Researcher: The target is a radical SAM protein from Pseudomonadota.

Target sequence: MFSMVEIEVNSRCNRRCDYCPNVIEPRKAPKMMKPEQFERILDRLVEADFSGRLSYHFYNEPLLHPKLPDFVGRVRERLPRVRQILYSNGDFLTDEKYHLLHERGIERFIITQHDGNPGEPKPNLVWLTPQLLKLTSRAGTVEAGPPVAPGVSCFAPSDMLIITITGNVVLCYEDSREEVVMGNVFDTPIMDIWMSPAFRAAREALTDGDRTVSEICRRCNNRAHQTSEAFDYVL

Starting binder sequence: GEETKEALILARRKSKFKFEDILFALKVALHKAKKAGDEEAAKAVRKAYREVFREYKRINREFIAMIKAQ

Predicted structure:
Amino acid sequence: MFSMVEIEVNSRCNRRCDYCPNVIEPRKAPKMMKPEQFERILDRLVEADFSGRLSYHFYNEPLLHPKLPDFVGRVRERLPRVRQILYSNGDFLTDEKYHLLHERGIERFIITQHDGNPGEPKPNLVWLTPQLLKLTSRAGTVEAGPPVAPGVSCFAPSDMLIITITGNVVLCYEDSREEVVMGNVFDTPIMDIWMSPAFRAAREALTDGDRTVSEICRRCNNRAHQTSEAFDYVL
Amino acid sequence: GEETKEALILARRKSKFKFEDILFALKVALHKAKKAGDEEAAKAVRKAYREVFREYKRINREFIAMIKAQ
């Protein structure tokens, strides 16, 4: 079973980074996920008995969602074993918001300071700079180097479930354009999507290094998911 | 060596796929038993699920130990 869930709670970012797929080809989806839609996704995660890691991003800044603290609190209430991780650029992460989000259930903050100026140290907060990031082709959206060699395994579709703002489940977070939709959580239970023939075949092929399973994988240069050690604490 | 480690990583992943298939089939059976009101079948399926899940965890720990020893 997947050990990580990413939920695109909004489609917006306050930054205009040259490398961001959302800047190059802006997402046309609704700006903000409605609370009732988020609750329906929680229903699906409860049904799936999910207890892994959850984060609130795709190619967006999650702190732009005014109800993010409420969403965090609802996850803690309905899925108390889920570990909540906030990935953010930090521009709106005041001390007050940090303490509120931590109190509501964010276990760890992973903050990428794109200007190279990390803020003050805080418990449960890691500062990243752009120098620590490796750019990828974003499934061909960004020119960023050659694809991964044939035969090299990819475990991302084996470990991660990516839910976009419209409830679509995509094969991988590299698919910023939603070219490979595996199903929609508003129509179908998560475990039916995860165990669908197409999704199972993709996971098995990519485990064997067969990246011809989809065009996004064939052109992908992301090397972050070639080991399983970081992603296998949940079944 | 490195080739052995890679083979063990793949074997662990393939084992996980087989356990996912079995556990999902048991979840489907549990859902059907509950919908039919068959409490005896639901209890038996839930027990089987827990036993299979325990065996998965044991085998997964053995794979991790073998990989680390490489």

Modeller: All structures and binding outcomes discussed here are computed, not measured.

Researcher: The binder's R12 grazes target S228, and its F17 rests against target R203, E204 and T207. How would binding shift with R12H and F17N?

Modeller: It is predicted to weaken, so the starting design remains the incumbent, our best so far. The variant has no reliable pose. Asparagine probably cannot cover the target helix as phenylalanine does, though either replacement could be responsible.

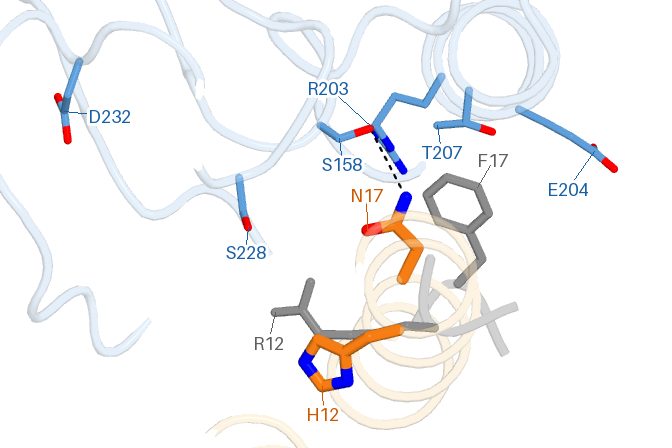
R12H and F17N, with old side chains gray, new ones orange and target residues blue, including R203, E204, T207 and S228. Dashes in these pictures mark polar contacts in a single prediction; the text goes by what most predictions agree on, which may be fewer bonds.

Researcher: Binder R13 lies against target F155 and forms a salt bridge with D159. Say we engineered in R13Y. Gain, loss, or no real change?

Modeller: A large predicted gain, making this the incumbent. Tyrosine contacts target F155, S158 and D159 and hydrogen-bonds to D159. It seems to fit the loop more fully while keeping a polar link. Binder K27 also gains a hydrogen bond to the target's E47 backbone.

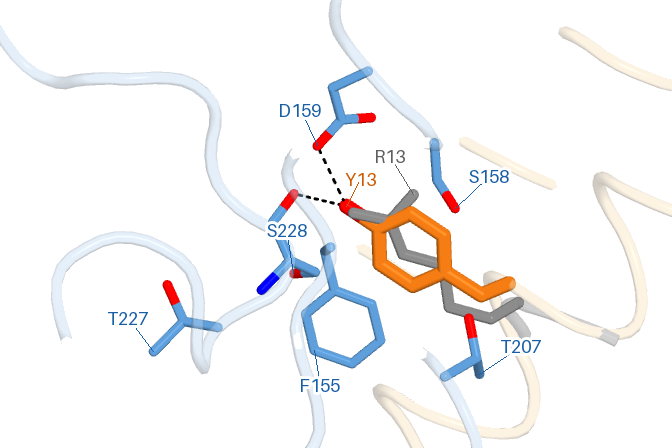
R13Y beside target F155, S158 and D159.

Researcher: Binder Y13 now holds that loop, while R12 has no steady partner. Is R12L with Y13H affinity-enhancing, affinity-reducing or neutral?

Modeller: Strongly affinity-reducing in the prediction, so neither is kept. No dependable pose emerges. Histidine may fit the loop poorly, but its effect cannot be separated from that of R12L.

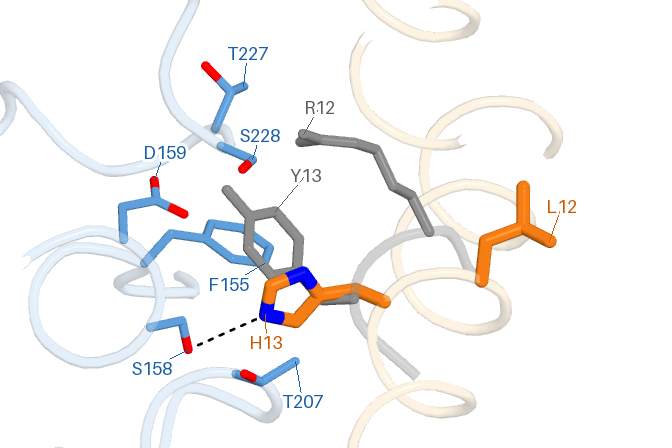
R12L and Y13H near target F155, S158, D159 and S228.

Researcher: Binder K16 touches target M1, hydrogen-bonds to the S158 backbone and pairs with D159. Binder E20 touches target M1 and M195 and hydrogen-bonds to W194 and the M1 backbone. How would K16V with E20W shift binding?

Modeller: It is expected to weaken sharply, and the incumbent stays. The binder's placement is uncertain. Both replacements remove charged groups that make polar contacts, and tryptophan may be too bulky for the glutamate's site.

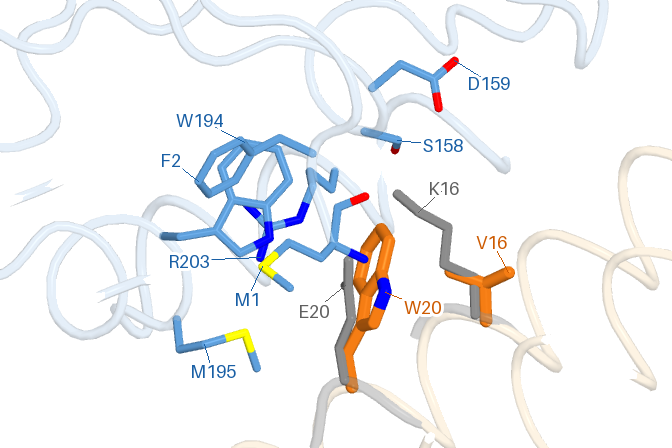
K16V and E20W overlaid on the incumbent's pose, with target M1, D159, W194 and M195.

Researcher: Binder K14 forms a salt bridge with target D208, as K16 does with D159. Say we introduced K14V and K16R. Gain, loss, or no real change?

Modeller: A large computed loss, with no trustworthy pose, so both lysines stay. Valine cannot pair with target D208 and is less suited to a helix, while arginine keeps the charge but changes its shape. Either could contribute.

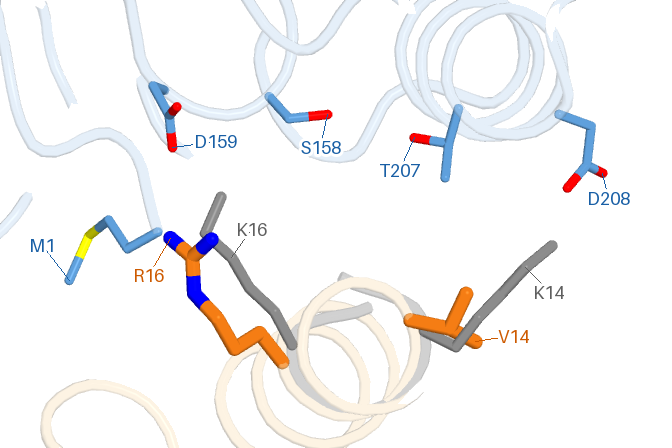
K14V and K16R overlaid on the incumbent's pose, with target S158, D159 and D208.

Researcher: Binder K27 hydrogen-bonds to the target's E47 backbone and forms a salt bridge with D49. How would you classify K27F?

Modeller: Affinity-enhancing, as modelled, and it joins R13Y in the incumbent. The ring settles against target E47, P189 and M191, suggesting that covering this largely nonpolar patch outweighs the lysine's polar links. Elsewhere, binder L23 reaches target M1, and binder Y49 hydrogen-bonds to the target's A48 backbone.

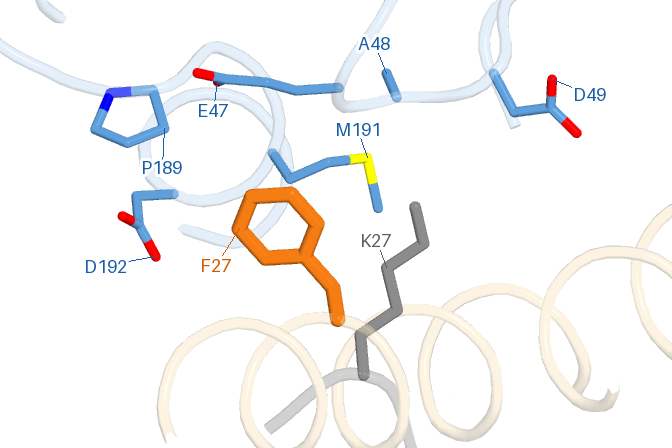
K27F beside target E47, D49, P189 and M191.

Researcher: Binder K16 engages target M1, S158 and D159, and binder F17 covers target R203, E204 and T207. What would K16L with F17N do to binding?

Modeller: It is predicted to weaken greatly, so neither is carried forward. There is no reliable pose to inspect. Both designs containing F17N fare worse, which suggests the ring matters, but neither tests it alone.

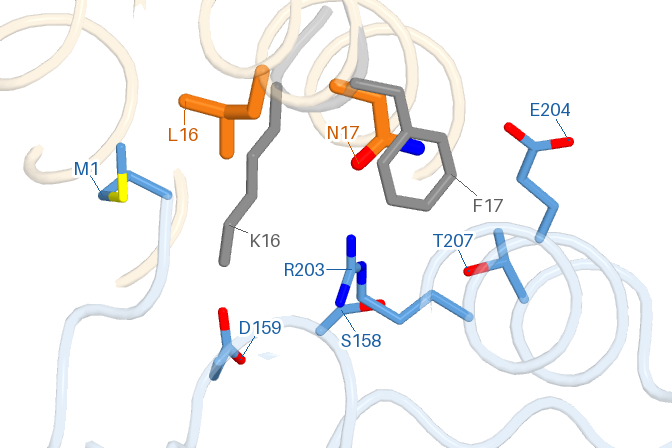
K16L and F17N overlaid on the incumbent's pose, with target D159, R203, E204 and T207.

Researcher: Binder F24 sits against target M191, D192 and M195. Say we made F24L. Gain, loss, or no real change?

Modeller: A large predicted loss, so the incumbent stands. Leucine only brushes target M195 and R200, and several neighbouring contacts disappear, although new salt bridges form elsewhere. Being hydrophobic is apparently not enough: spanning the two methionines seems to need a ring's reach and breadth.

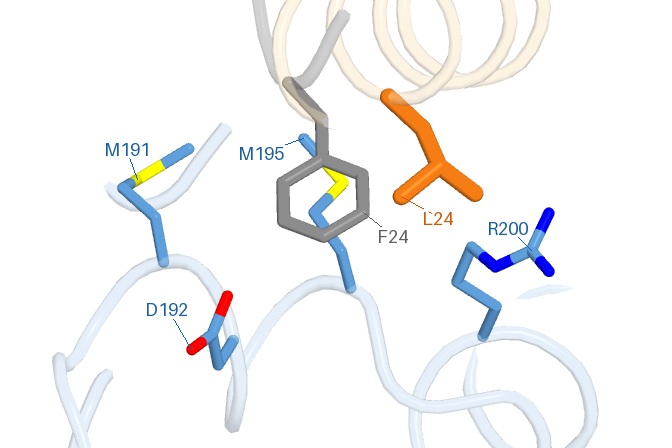
F24L beside target M191, D192, M195 and R200.

Researcher: Binder Y13 contacts target F155, S158 and D159, with a hydrogen bond to D159. Classify Y13N for me.

Modeller: Neutral for predicted affinity, and tyrosine stays. Asparagine still touches target F155 and hydrogen-bonds to S158 instead, so a smaller uncharged polar group may serve here. Binder E20 also gains salt bridges with target R200 and R203, which may offset lost packing.

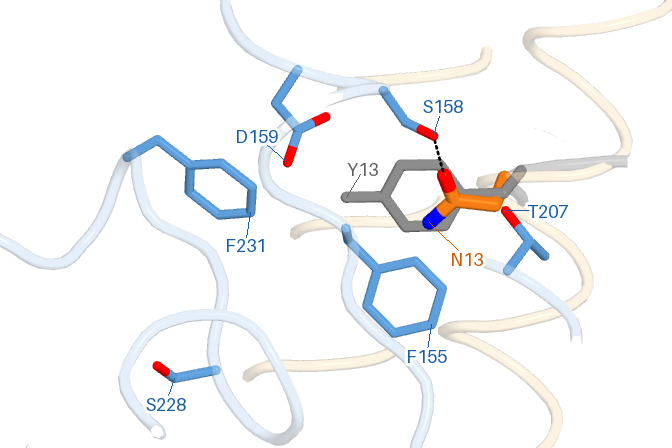
Y13N beside target F155, S158 and D159.

Researcher: Binder E20 contacts target M1, W194 and M195, and binder F24 covers target M191, D192 and M195. How would binding shift with E20D and F24Y?

Modeller: It is predicted to strengthen, and both enter the incumbent. Aspartate keeps the hydrogen bonds to target W194 and the M1 backbone. Tyrosine preserves the ring's packing and adds a hydrogen bond to target D192. That bond may help, as may the shorter, less flexible acid, but the credit cannot be divided.

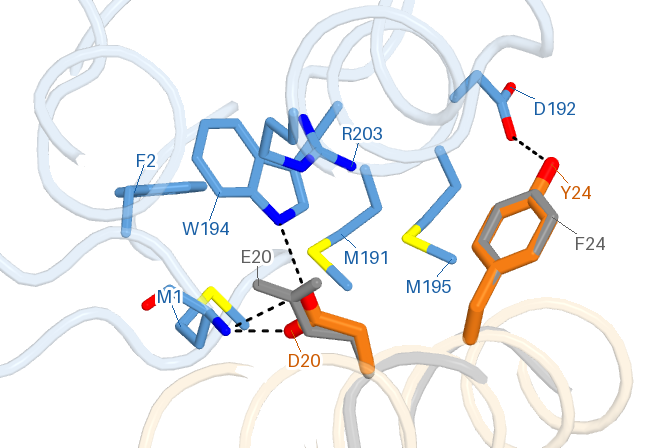
E20D and F24Y among target M1, M191, D192, W194 and M195.

Researcher: Binder I9 touches target F155 and T227, while I64, on the binder's second helix, has no steady contact. With I9E and I64A, gain, loss, or no real change?

Modeller: No real change is predicted, and neither is kept. Glutamate retains those contacts and adds hydrogen bonds to target S228, while alanine skims target D232. The new bonds may only repay the cost of drawing a charge out of water.

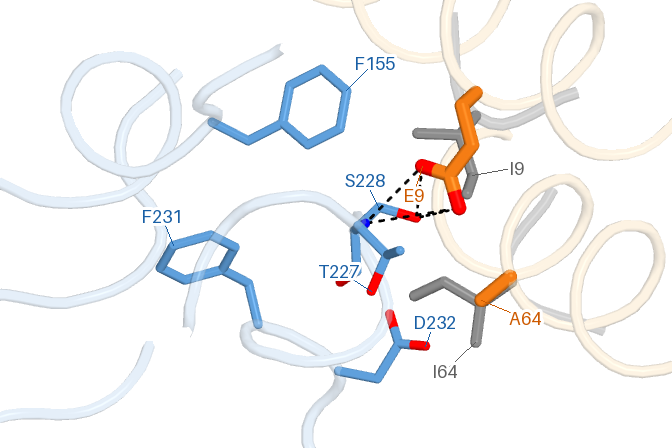
I9E and I64A near target F155, T227, S228 and D232.

Researcher: Binder L10 leans on target F155, and binder F53 on target M1. How would you classify L10P with F53W?

Modeller: Affinity-reducing in the prediction, so the incumbent holds. Both contacts persist, and tryptophan hydrogen-bonds to the target's A48 backbone. However, binder K16 and D20 lose their hydrogen bonds to target S158 and W194, respectively. Proline may distort the first helix, though the larger ring could also shift the fit.

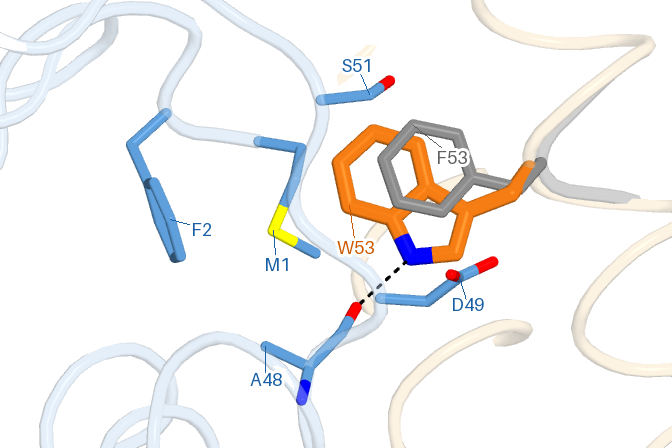
F53W beside target M1, A48 and D49.

Researcher: Binder Y13 contacts target F155, S158, D159 and S228, and binder Y24 contacts target M191, D192 and M195. How would binding respond to Y13R with Y24L?

Modeller: It is expected to weaken greatly, so both tyrosines stay. The pose is unresolved, but the result agrees with the single replacements: arginine at 13 ranks far below tyrosine, and leucine at 24 far below phenylalanine.

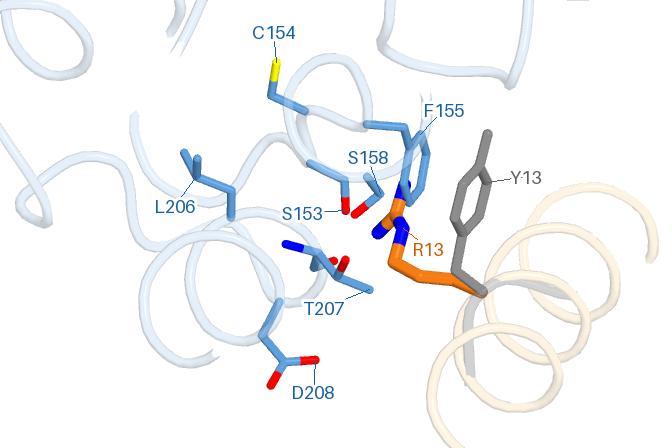
Y13R overlaid on the incumbent's pose, with target F155, S158 and T207.

Researcher: Binder R50 only grazes target D49. Say we engineered in R50I. Gain, loss, or no real change?

Modeller: No real change in computed binding, and arginine stays. Isoleucine makes the same glancing contact, so this position probably contributes little.

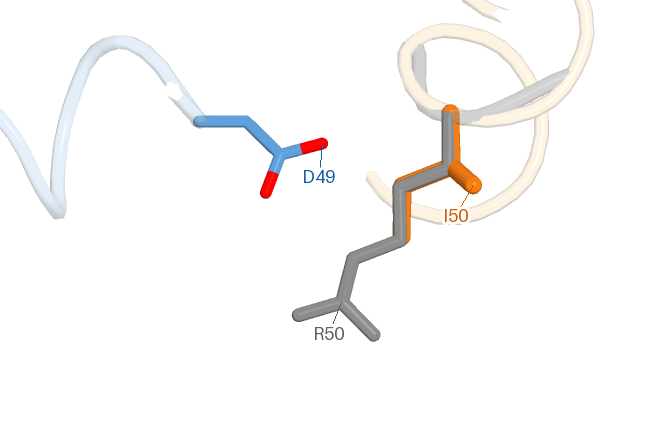
R50I near target D49.

Researcher: Binder Y13 combines packing around target F155 with a hydrogen bond to D159. Is Y13L affinity-enhancing, affinity-reducing or neutral?

Modeller: Affinity-reducing, as modelled, and it is set aside. Leucine touches only target F155, though binder R12 picks up a salt bridge with target D159. Since asparagine holds its own and leucine does not, a hydrogen bond from this position to the loop appears to matter.

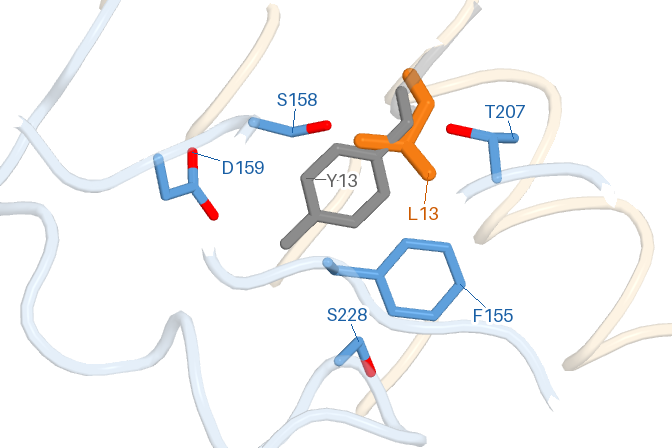
Y13L beside target F155, S158, D159 and S228.

Researcher: Binder K16 hydrogen-bonds to the backbones of target M1 and S158 and pairs with D159. How would K16Y shift binding?

Modeller: It is predicted to stay about level, and lysine is retained. Tyrosine barely reaches those partners, but new contacts elsewhere, including a salt bridge from binder D20 to target R203, may compensate. The lysine therefore looks replaceable, and the earlier paired losses cannot simply be blamed on its removal.

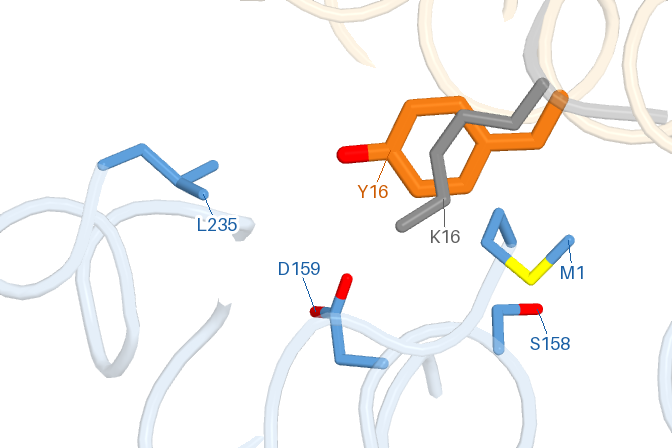
K16Y beside target M1, S158 and D159.

Researcher: Binder K57 hydrogen-bonds to target S51 but sits near the like charge of target R81. With K57L, gain, loss, or no real change?

Modeller: No real change is expected, so the incumbent stays. Leucine just brushes target S51. Relief from repulsion may balance the lost hydrogen bond.

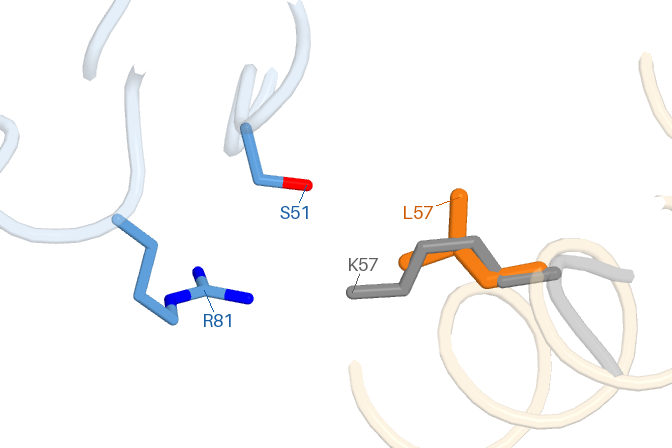
K57L near target S51 and R81.

Researcher: Binder I64 has no consistent partner on the target. How would you classify I64L?

Modeller: Neutral in the prediction, and it is not adopted. Leucine scarcely reaches target S228, and binder Y56 loses its hydrogen bond to the target's M1 backbone. Position 64 probably lies too far out to matter much.

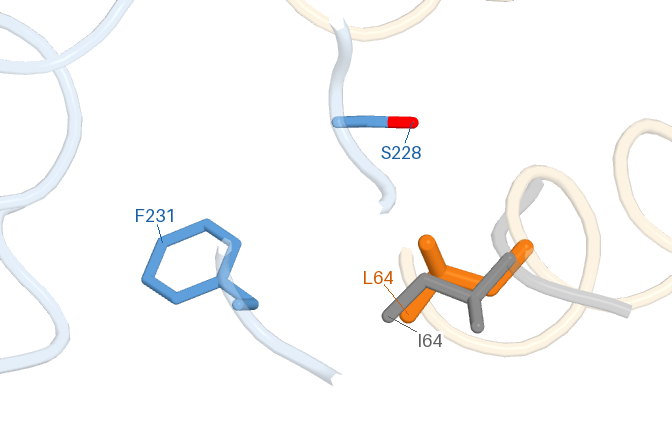
I64L near target S228 and F231.

Researcher: Which design ranks best overall?

Modeller: The incumbent carrying R13Y, E20D, F24Y and K27F. Its predicted binding is far better than the starting design's, and its interface is modelled with confidence.

Its sequence: GEETKEALILARYKSKFKFDDILYALFVALHKAKKAGDEEAAKAVRKAYREVFREYKRINREFIAMIKAQ

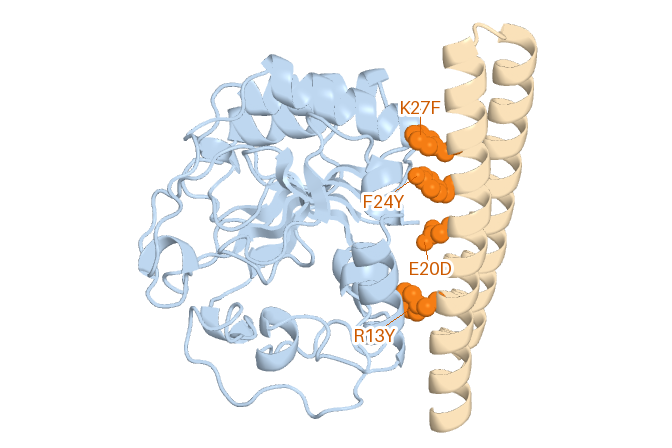
The whole final complex, with the target pale blue, the binder pale orange and side chains that differ from the start as orange spheres.

Researcher: What does this target want from a binder?

Modeller: The predictions favor an interface carried mainly by the binder's first helix. At 13, they favor an uncharged side chain that touches target F155 and hydrogen-bonds to S158 or D159, as tyrosine and asparagine do. At 24, they favor an aromatic ring across target M191 and M195, and at 27, phenylalanine against target P189 and M191. Tyrosine at 24, bonding to target D192, does well together with aspartate at 20, bonding to target M1 and W194.

Keeping binder F17 against target R203, E204 and T207, and binder K14 paired with target D208, also looks sensible, though that evidence comes only from paired replacements. Binder positions 9, 50, 57 and 64 tolerate the replacements tried without benefit, and 16 tolerates tyrosine.

The predictions disfavor arginine or leucine at 13 and leucine at 24. Histidine at 13, tryptophan at 20 and proline within the first helix also warrant caution, although each appears only alongside another replacement.